The starting design is an antibody Fv modelled against the catalytic chain of ferredoxin-thioredoxin reductase, where it sits on a patch of surface loops. All structures and outcomes here are computer predictions, unconfirmed by experiment.

Target sequence: MKKQNLVSFPENLEAMRKFSETYAKRTGTFFCIDSSVTAVVIEGLARHKDQYGAPLCPCRHYEDKKAEISATYWNCPCVPMRERRECHCMLFLTPDNEFASDLQEIDKTTLTEQIS

Starting design: VH: QVQLVESGGGVVRPGRSLRLSCAASGFTDTDPRDNWVRQAPGKGLEWVAYIRPSVNLKYYRDSVKGRFTISRDDSKNTLYLQMNSLRTEDTAVYYCARLQHYYSKSLGKLVRSAVWGLGTTVTVSS VL: DIVMTQSPLSLSVTPGEPASISCRSSQSVLLANKINRLDWYLQKPGHSPQLLIYLGSNRASGVPDRFSGSGSGTEYTLKISRVEAEDVGVYYCMQGLQGPRTFGQGTKLEIK

Backbone model:
């Protein structure tokens, strides 16, 4: 029997969803055709913001997350994304990327279903 | 089922123009990514142009930029390549190709979709 | 542009024997999420290209399991475990990481 009476969403999930939509529209980038990739990355950003106060990229291994957060290089939108439009998590994709959808909005219901 | 059919090839002299067509049938996708790829006699494949209509994106190889124009008429499901100022080095078989990925829920992964036409021959000679 | 270099450019194989074709890219075609943006095509004599392997190692629908793809980053290999007569043609690798999309020079496979 699956335990389903509690869902532990990050407190910053909605904030990271809204940030992602705003940033995609501002930069002319799109979300992945695999919406589960988008959902996992947003969850990771939200958990990092809950735990450490900053949206540190969730797709990398860090020896010391507090040091990386202070350095800011990998805080979303990270330096590679801001400078070269390179999102290593595939959250923000340029239009010529073969995995870019035509979407710049993230459905709340789809997001919560895919991280449950 | 899904099919791409090229037409409009022929023999022309340098400096002239041709328009290639690629009729698409059987596709249900609303965000197509279409390409022209050419192959000179006895040579390998060479990408020429790309279009993604949903975001108004077009790209060309450097050697054809300014001379060739890719376009798509959604009402006719037809891809075009307008080729102006043709040169002998443009001689090739021209293929249209729809090359894209989609997420397969049943397979739980990204899948490549690659559909090629049969090609149409362009010969540019004096 | 990303240059794709195939080796060998020509290959003569006895039926039933294995074949191996390599493809090297001038820069990595591996995405940060471990997706290899490398496809393999076969062009049989008189035909248009057909997809064999996509994203480095996935067989396209209808491709026999004697075909396999491997590699990562800048080095990729297509293997045919037992070559058959219908495998004759020219094999191309293609990178899909960035524009312009580029092909290798092709490897012609012939039967001895």
């Amino acid at each position: 029997m699956k335990k389903q009476n509690l869902v532990s969403f990050p407190e910053n999930l909605e904030a990271m969803r809204k940030f992602s939509e705003t940033y995609a529209k501002r930069t002319g980038t799109f979300f992945c055709i695999d919406s589960s990739v988008t959902a996992v990355v947003i969850e990771g950003l939200a958990r990092h913001k809950d735990q450490y106060g900053a949206p540190l990229c969730p797709c990398r291994h860090y020896e010391d997350k507090k040091a990386e957060i202070s350095a800011t290089y990998w805080n979303c939108p990270c330096v590679p994304m801001r400078e070269r439009r390179e999102c290593h998590c595939m959250l923000f994709l340029t239009p010529d990327n073969e995995f870019a959808s035509d979407l710049q909005e993230i459905d709340k219901t789809t997001l919560t279903e895919q991280i449950s | 089922q899904v099919q791409l059919v090229e037409s409009g090839g022929g023999v022309v002299r340098p400096g002239r123009s041709l328009r290639l067509s690629c009729a698409a049938s059987g596709f249900t996708d609303t965000d197509p990514r279409d390409n022209w790829v050419r192959q000179a006699p006895g040579k390998g494949l060479e990408w020429v142009a790309y279009i993604r209509p949903s975001v108004n994106l077009k790209y060309y190889r450097d050697s054809v930029k300014g001379r060739f124009t890719i376009s798509r008429d959604d009402s006719k499901n037809t891809l075009y390549l307008q080729m102006n100022s043709l040169r002998t080095e443009d001689t090739a078989v021209y293929y249209c190709a729809r090359l894209q990925h989609y997420y397969s829920k049943s397979l739980g992964k990204l899948v490549r979709s690659a559909v090629w036409g049969l090609g149409t021959t362009v010969t540019v000679s004096s | 542009d990303i240059v794709m270099t195939q080796s060998p450019l020509s290959l003569s194989v006895t039926p039933g024997e294995p074949a191996s074709i390599s493809c090297r890219s001038s820069q990595s075609v591996l995405l940060a999420n471990k997706i290899n943006r490398l496809d393999w095509y076969l062009q049989k004599p008189g035909h248009s290209p057909q997809l064999l392997i996509y994203l480095g190692s996935n067989r396209a629908s209808g491709v026999p399991d004697r075909f396999s793809g491997s590699g990562s980053g800048t080095e990729y290999t297509l293997k045919i475990s037992r070559v058959e007569a219908e495998d004759v043609g020219v094999y191309y690798c293609m990178q899909g990481l960035q524009g312009p999309r580029t092909f290798g020079q092709g490897t012609k496979l012939e039967i001895k």

Residues are numbered sequentially along each chain. H: and L: mark the antibody's heavy and light chains, and residues without a prefix belong to the target.

The interface centres on the target stretch from P95 to D102. H:R33 and H:R52 hydrogen-bond to its backbone, while E98 forms salt bridges with H:R112, L:R37 and L:R101. Beside it, F99 and M90 meet largely nonpolar side chains, many from CDR-L1. This design is the current lead at the outset, and each candidate is built on the lead of the moment and compared with it.

What comes of H:R33S/H:V55W, given that the arginine bonds to the backbone of N97 and A100 and lies against E98, while the valine touches F30?

The modelled interface deteriorates sharply, and no reliable binding pose emerges. Serine may be too short to keep the backbone bonds, or tryptophan too bulky for the space, but the two effects cannot be separated.

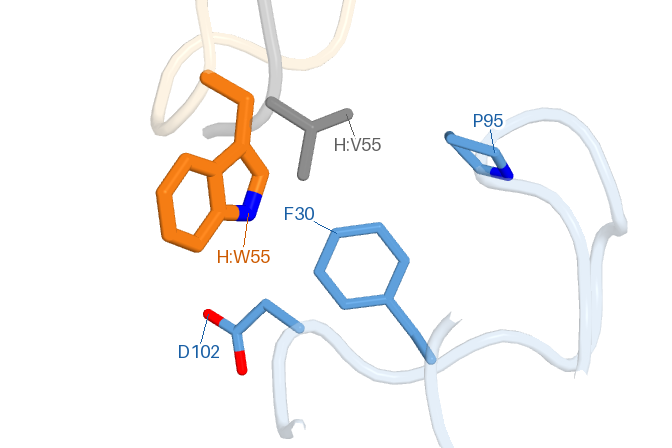
H:V55W is laid onto the earlier pose near F30, P95 and D102, with the old side chain gray, the new one orange and target residues blue. In every panel, a dashed line is a polar contact in that particular model; some don't hold up in repeat predictions, and the text doesn't count them.

How does L:L31F fare, replacing a CDR-L1 leucine that rests against F99?

This candidate is predicted to bind more tightly and becomes the current lead. The phenylalanine keeps the F99 contact and also reaches M90, L93 and N97. Its broad ring probably covers this mostly hydrophobic patch more fully than leucine does.

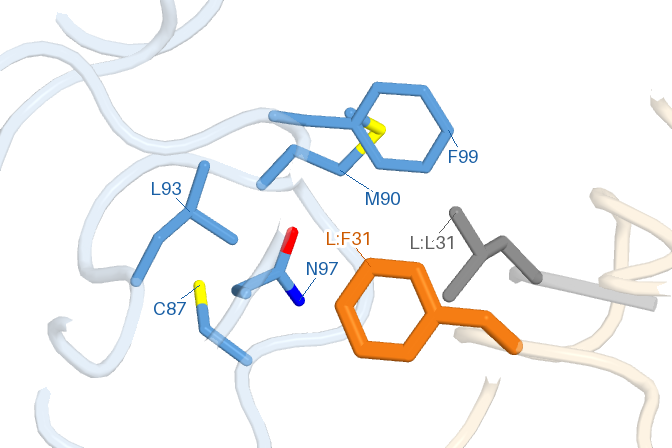
L:L31F is shown with target residues C87, M90, L93, N97 and F99.

L:R37 forms a salt bridge with E98 and lies against both E98 and F99, so what does L:R37F do?

The modelled interface improves greatly, and the swap is carried forward. The new ring sits against F99, and elsewhere H:Y59 gains a hydrogen bond to D96. With other arginines already serving E98, this salt bridge may be dispensable, and a nonpolar neighbour may suit F99 better.

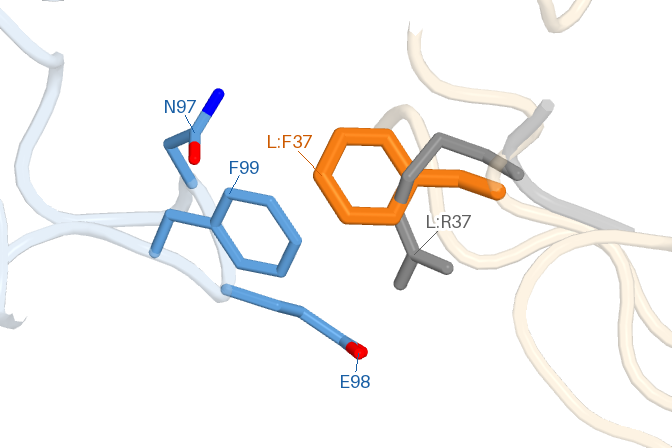
L:R37F appears beside target residues N97, E98 and F99.

What about H:Y50L/H:Y102R/L:N33Y, where H:Y50 only grazes P95 and D96, H:Y102 grazes I33 and L:N33 grazes H88?

Predicted binding is about the same, so the current lead stays. L:Y33 settles against H88, H:R102 still just brushes I33, and H:L50 has no lasting contact. L:F37 picks up N97 as H:Y59 loses its bond to D96. These positions seem peripheral, though small gains and losses could be cancelling.

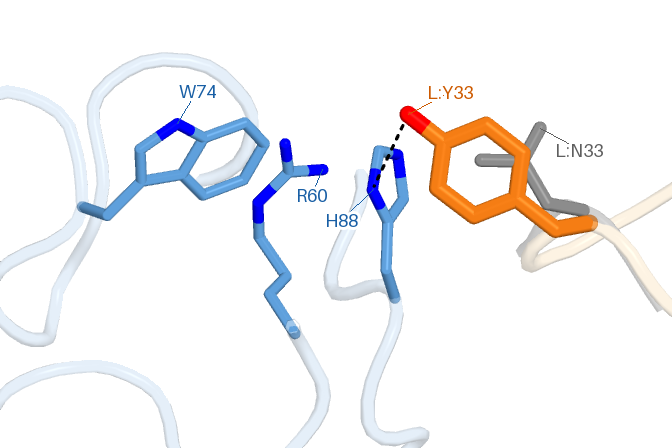
L:N33Y is drawn with target residues R60, W74 and H88.

H:L57 rests on P95 and D96, while H:Y102 and L:N33 skim I33 and H88 respectively. What follows from H:L57K/H:Y102W/L:N33S?

The candidate is predicted to bind far more weakly and cannot be placed on the target with confidence. Putting a charge where leucine covers a proline ring is a plausible cause. The other two positions tolerate different swaps in the previous candidate, although that does not clear these ones.

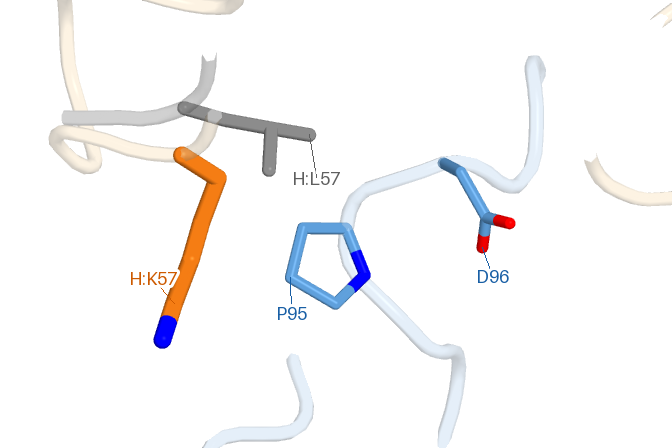
H:L57K is shown next to target residues P95 and D96.

What is the effect of H:R52Q/H:V55A, when the arginine bonds to the backbone of P95, A100 and S101 and the valine touches F30, P95 and D102?

The pair is predicted to diminish binding severely, leaving no dependable pose to inspect. Glutamine lacks the reach and spread of hydrogen-bond donors that arginine offers, and alanine covers less surface than valine. Either loss could matter.

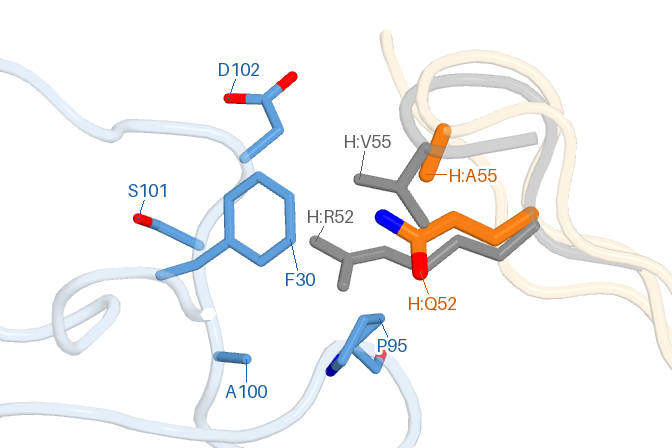
H:R52Q/H:V55A is laid onto the earlier pose, with target residues F30, P95, A100, S101 and D102.

H:L110 in CDR-H3 touches I33 and F99, and L:I35 in CDR-L1 touches F99. How does H:L110I/L:I35F compare?

The modelled interface improves, and both swaps enter the current lead. H:I110 adds D34 to its contacts and L:F35 adds M90. Nearby, L:F31 makes contact with N97 and F99, and L:A32 with M90. A snugger hydrophobic fit around M90 and F99 is the likely reason, though neither swap can be credited alone.

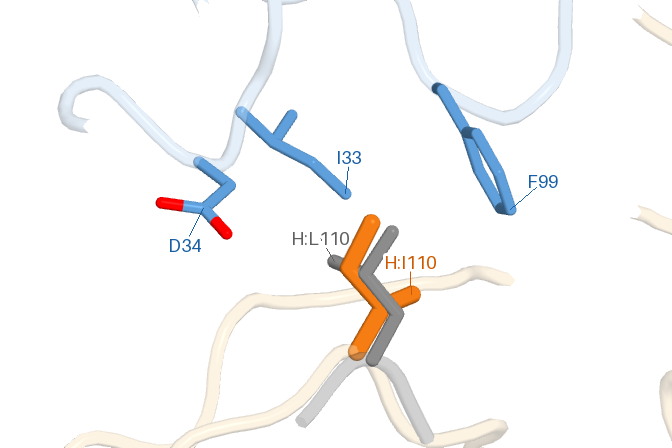
H:L110I appears with target residues I33, D34 and F99.

What happens with H:R52I/H:S54N/L:L55K, which changes the arginine holding the target backbone, a serine at the fringe of D102 and a leucine against F99?

Predicted binding falls steeply, and the pose becomes uncertain. An isoleucine side chain cannot make the arginine's hydrogen bonds, and lysine brings a charge to the nonpolar surroundings of F99, so either may be responsible.

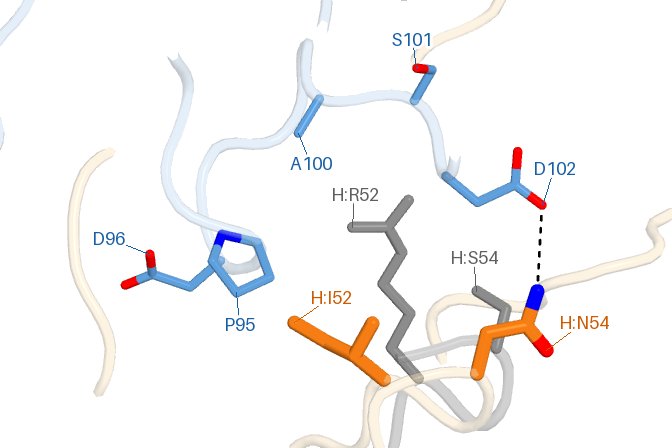
H:R52I/H:S54N is drawn with target residues P95, D96, A100, S101 and D102.

H:K58 has no consistent target contact, and L:G96 only brushes E98. Where does H:K58I/L:G96S leave the design?

The modelled interface is about as good as before, and neither swap is kept. H:I58 stays clear of the target, and L:S96 remains at the edge of E98. H:R33 gains a bond to the P95 backbone, and D96 gains a hydrogen bond from the L:G99 backbone and a salt bridge with L:R101, while L:F37 loses E98. The extra polar contacts bring no evident benefit.

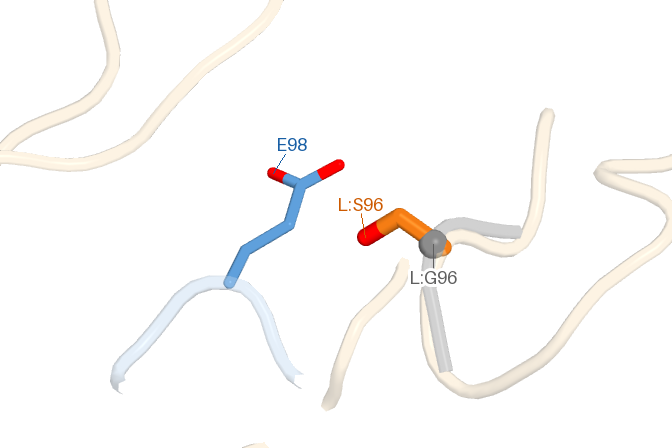
L:G96S is shown beside target residue E98.

What does H:S54N/H:Y102F do at positions that lightly touch D102 and I33 respectively?

It leaves predicted binding essentially unchanged, and the current lead stands. H:N54 hydrogen-bonds to D102, which H:V55 now also touches, while H:F102 remains marginal. A bond at the rim may do little more than replace one to water. The result also makes H:S54N an unlikely cause of the drop with H:R52I/H:S54N/L:L55K.

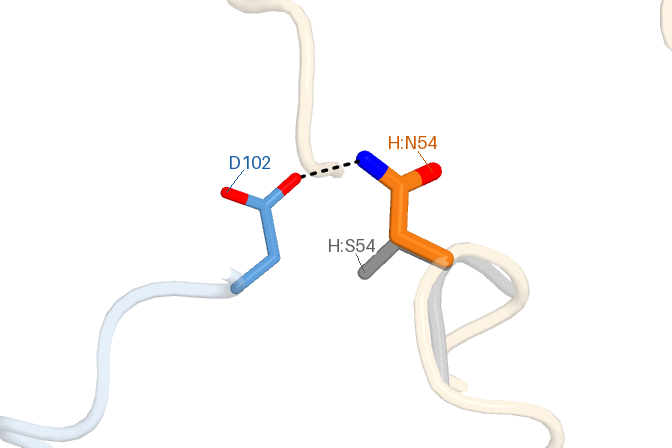
H:S54N appears next to target residue D102.

And H:K58I by itself, at a CDR-H2 position with no regular hold on the target?

The candidate is predicted to bind about as well as the current lead and is set aside. H:V55 gains contact with D102, but the isoleucine engages the target no more than the lysine does, which probably explains the indifference.

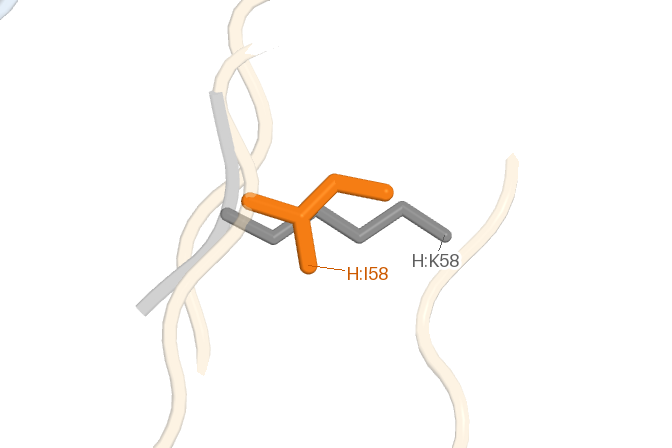
H:K58I is shown with no target residue close enough to draw.

H:R52 holds the backbone of P95, A100 and S101, L:F35 lies against M90 and F99, and L:R101 bonds to the D96 backbone and pairs with E98. How does H:R52K/L:F35W/L:R101Q turn out?

The modelled interface deteriorates badly. L:W35 keeps both neighbours, but H:K52 and L:Q101 lose their bonds and merely skim the target. H:V55, L:F31 and L:F37 also shed contacts, although H:R33 gains a bond to the P95 backbone. The lost arginine interactions are the likeliest cause, and lysine's positive charge appears insufficient to preserve those of H:R52.

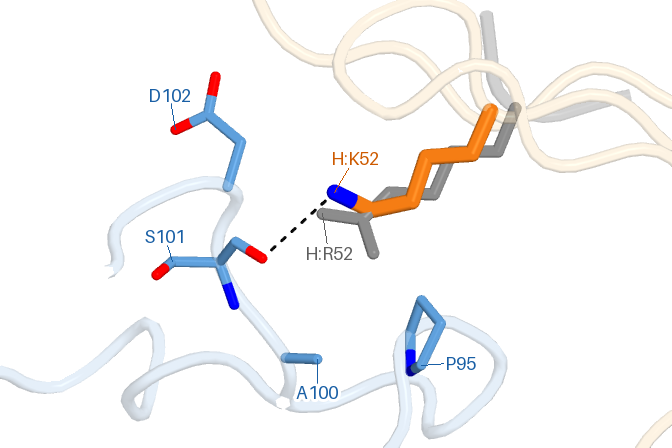
H:R52K is drawn with target residues P95, A100, S101 and D102.

H:D31 in CDR-H1 sits against D102, placing like charges close together. What does H:D31N change?

Predicted binding hardly moves, and the swap is not carried forward. The asparagine keeps the contact, removes the charge conflict and hydrogen-bonds to D102, which H:V55 also reaches. These contacts do not explain the flat result, though water may already screen the repulsion.

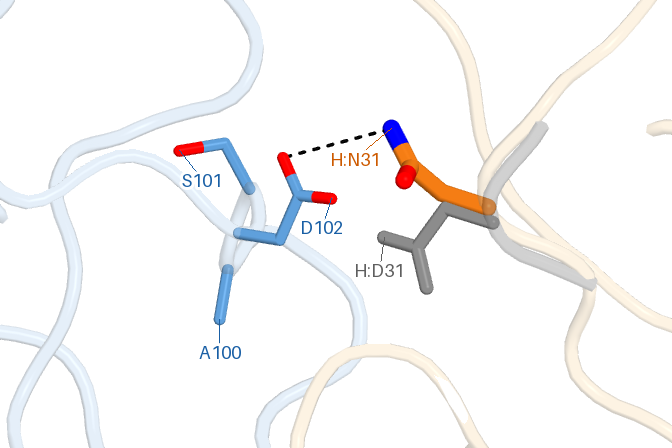
H:D31N appears with target residues A100, S101 and D102.

What of H:L57T/L:F31L/L:F35Y, where H:L57 covers P95 and D96, L:F31 spans M90, L93, N97 and F99, and L:F35 touches M90 and F99?

This candidate is predicted to bind much more weakly. H:T57 and L:Y35 keep the old contacts, and the tyrosine adds a hydrogen bond to D34, but L:L31 now touches only H88 and M90. L:A32 meets C89 and the H88 backbone, and H:Y50 meets D96, while H:D31, H:Y103 and L:F37 lose contacts. The binder appears to shift. Losing the L:F31 ring is a reasonable suspect, since that ring helps when introduced alone.

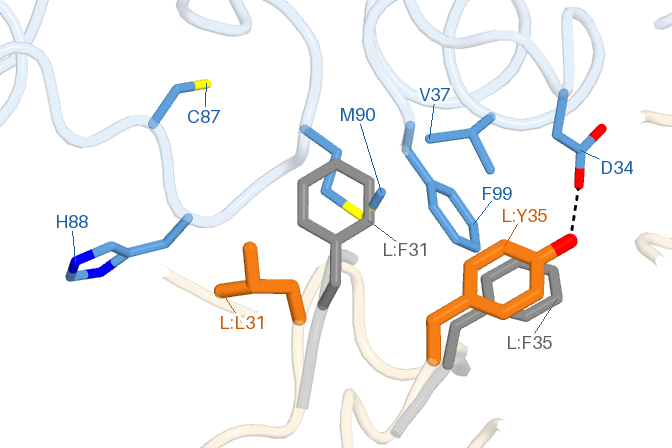
L:F31L/L:F35Y is shown with the old binder laid onto the new pose, near target residues D34, V37, C87, H88, M90 and F99.

H:P53 makes no sustained target contact, whereas H:H101 hydrogen-bonds to E98 and lies against E98 and F99. How does H:P53S/H:H101Y fare?

The modelled interface holds level, so the current lead is retained. H:S53 stays out of contact, and H:Y101 touches both target residues without the hydrogen bond. That bond may be dispensable, or the larger ring may make up for it.

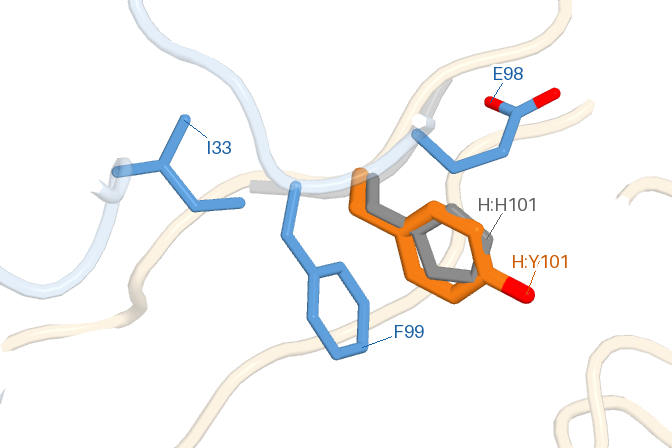
H:H101Y is drawn beside target residues I33, E98 and F99.

What results from H:H101Y/L:G96S/L:G99F, replacing that same histidine along with CDR-L3 glycines that graze E98 and D96 respectively?

The combination is predicted to boost binding and becomes the current lead. H:Y101 lies against E98 and F99, L:S96 now touches and hydrogen-bonds to E98, and the antibody's new L:F99 rests on D96. L:R101 gives up its bond to the D96 backbone. Side chains in place of glycines probably fill out the interface. H:H101Y and L:G96S each appear in an earlier neutral candidate, so the gain may come from L:G99F or from the swaps acting together.

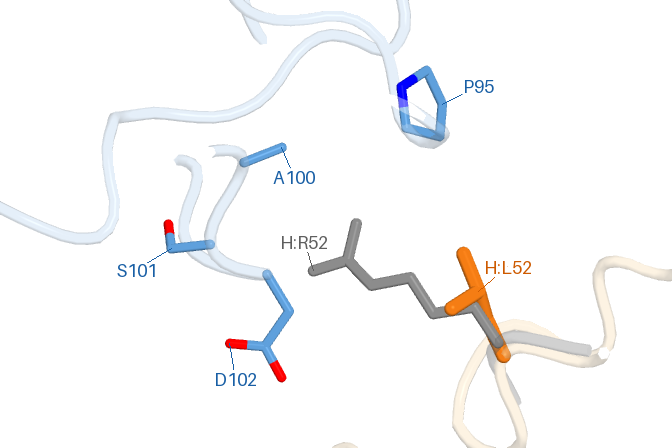
H:R52L is laid onto the earlier pose, with target residues P95, A100, S101 and D102.



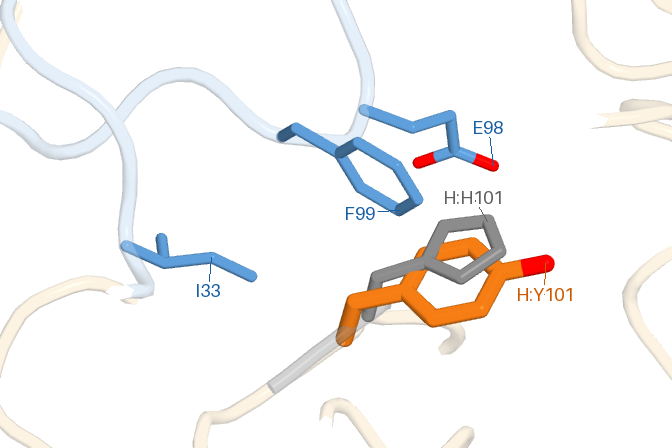
H:H101Y is shown with target residues I33, E98 and F99.

One other candidate is compared with the lead as it stands just before those three swaps. What does H:R52L/L:R101Q do, replacing the arginine bonded to the backbone of P95, A100 and S101 and the one that engages D96 and E98?

It is predicted to diminish binding greatly, gives no trustworthy pose and is not kept. Leucine offers no side-chain hydrogen bonds and glutamine cannot form a salt bridge, so both anchors are probably lost.

Which design comes out best overall?

It carries H:H101Y/H:L110I/L:L31F/L:I35F/L:R37F/L:G96S/L:G99F, has a confidently modelled interface and is predicted to bind far more tightly than the start.

Final design: VH: QVQLVESGGGVVRPGRSLRLSCAASGFTDTDPRDNWVRQAPGKGLEWVAYIRPSVNLKYYRDSVKGRFTISRDDSKNTLYLQMNSLRTEDTAVYYCARLQYYYSKSLGKIVRSAVWGLGTTVTVSS VL: DIVMTQSPLSLSVTPGEPASISCRSSQSVLFANKFNFLDWYLQKPGHSPQLLIYLGSNRASGVPDRFSGSGSGTEYTLKISRVEAEDVGVYYCMQSLQFPRTFGQGTKLEIK

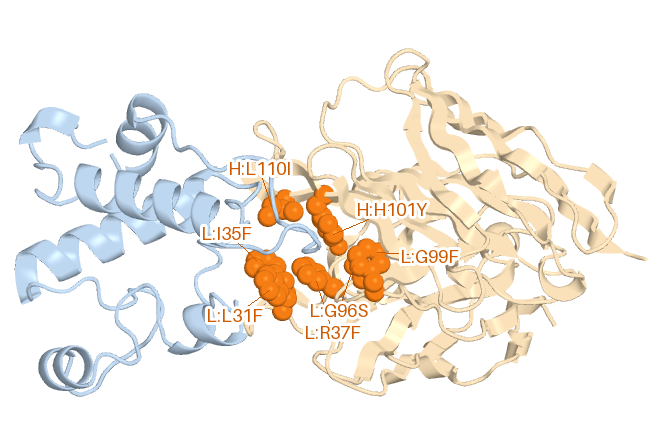
The whole final complex is shown with the target pale blue, the binder pale orange and side chains that differ from the start as orange spheres.

What, then, does this target want from a binder?

The predictions favor a hydrophobic, aromatic surface around M90, L93 and F99. Phenylalanines L:F31 and L:F37 have the clearest support, each from a single swap, while L:F35 and H:I110 help as a pair and L:L55 and H:Y101 complete the surroundings of F99. Near F30, P95 and D96, the best design uses the nonpolar H:V55, H:L57 and L:F99.

They also favor arginines H:R33 and H:R52 to hold the loop backbone, and H:R112 and L:R101 to pair with E98, joined by the hydroxyl of L:S96. Every candidate replacing H:R33, H:R52 or L:R101 fares far worse, as do those putting lysine at H:L57 or L:L55. Such swaps are best avoided, although each comes with other changes. New hydrogen bonds to D102 at the rim bring little predicted benefit compared with a close fit around the target's E98 and F99.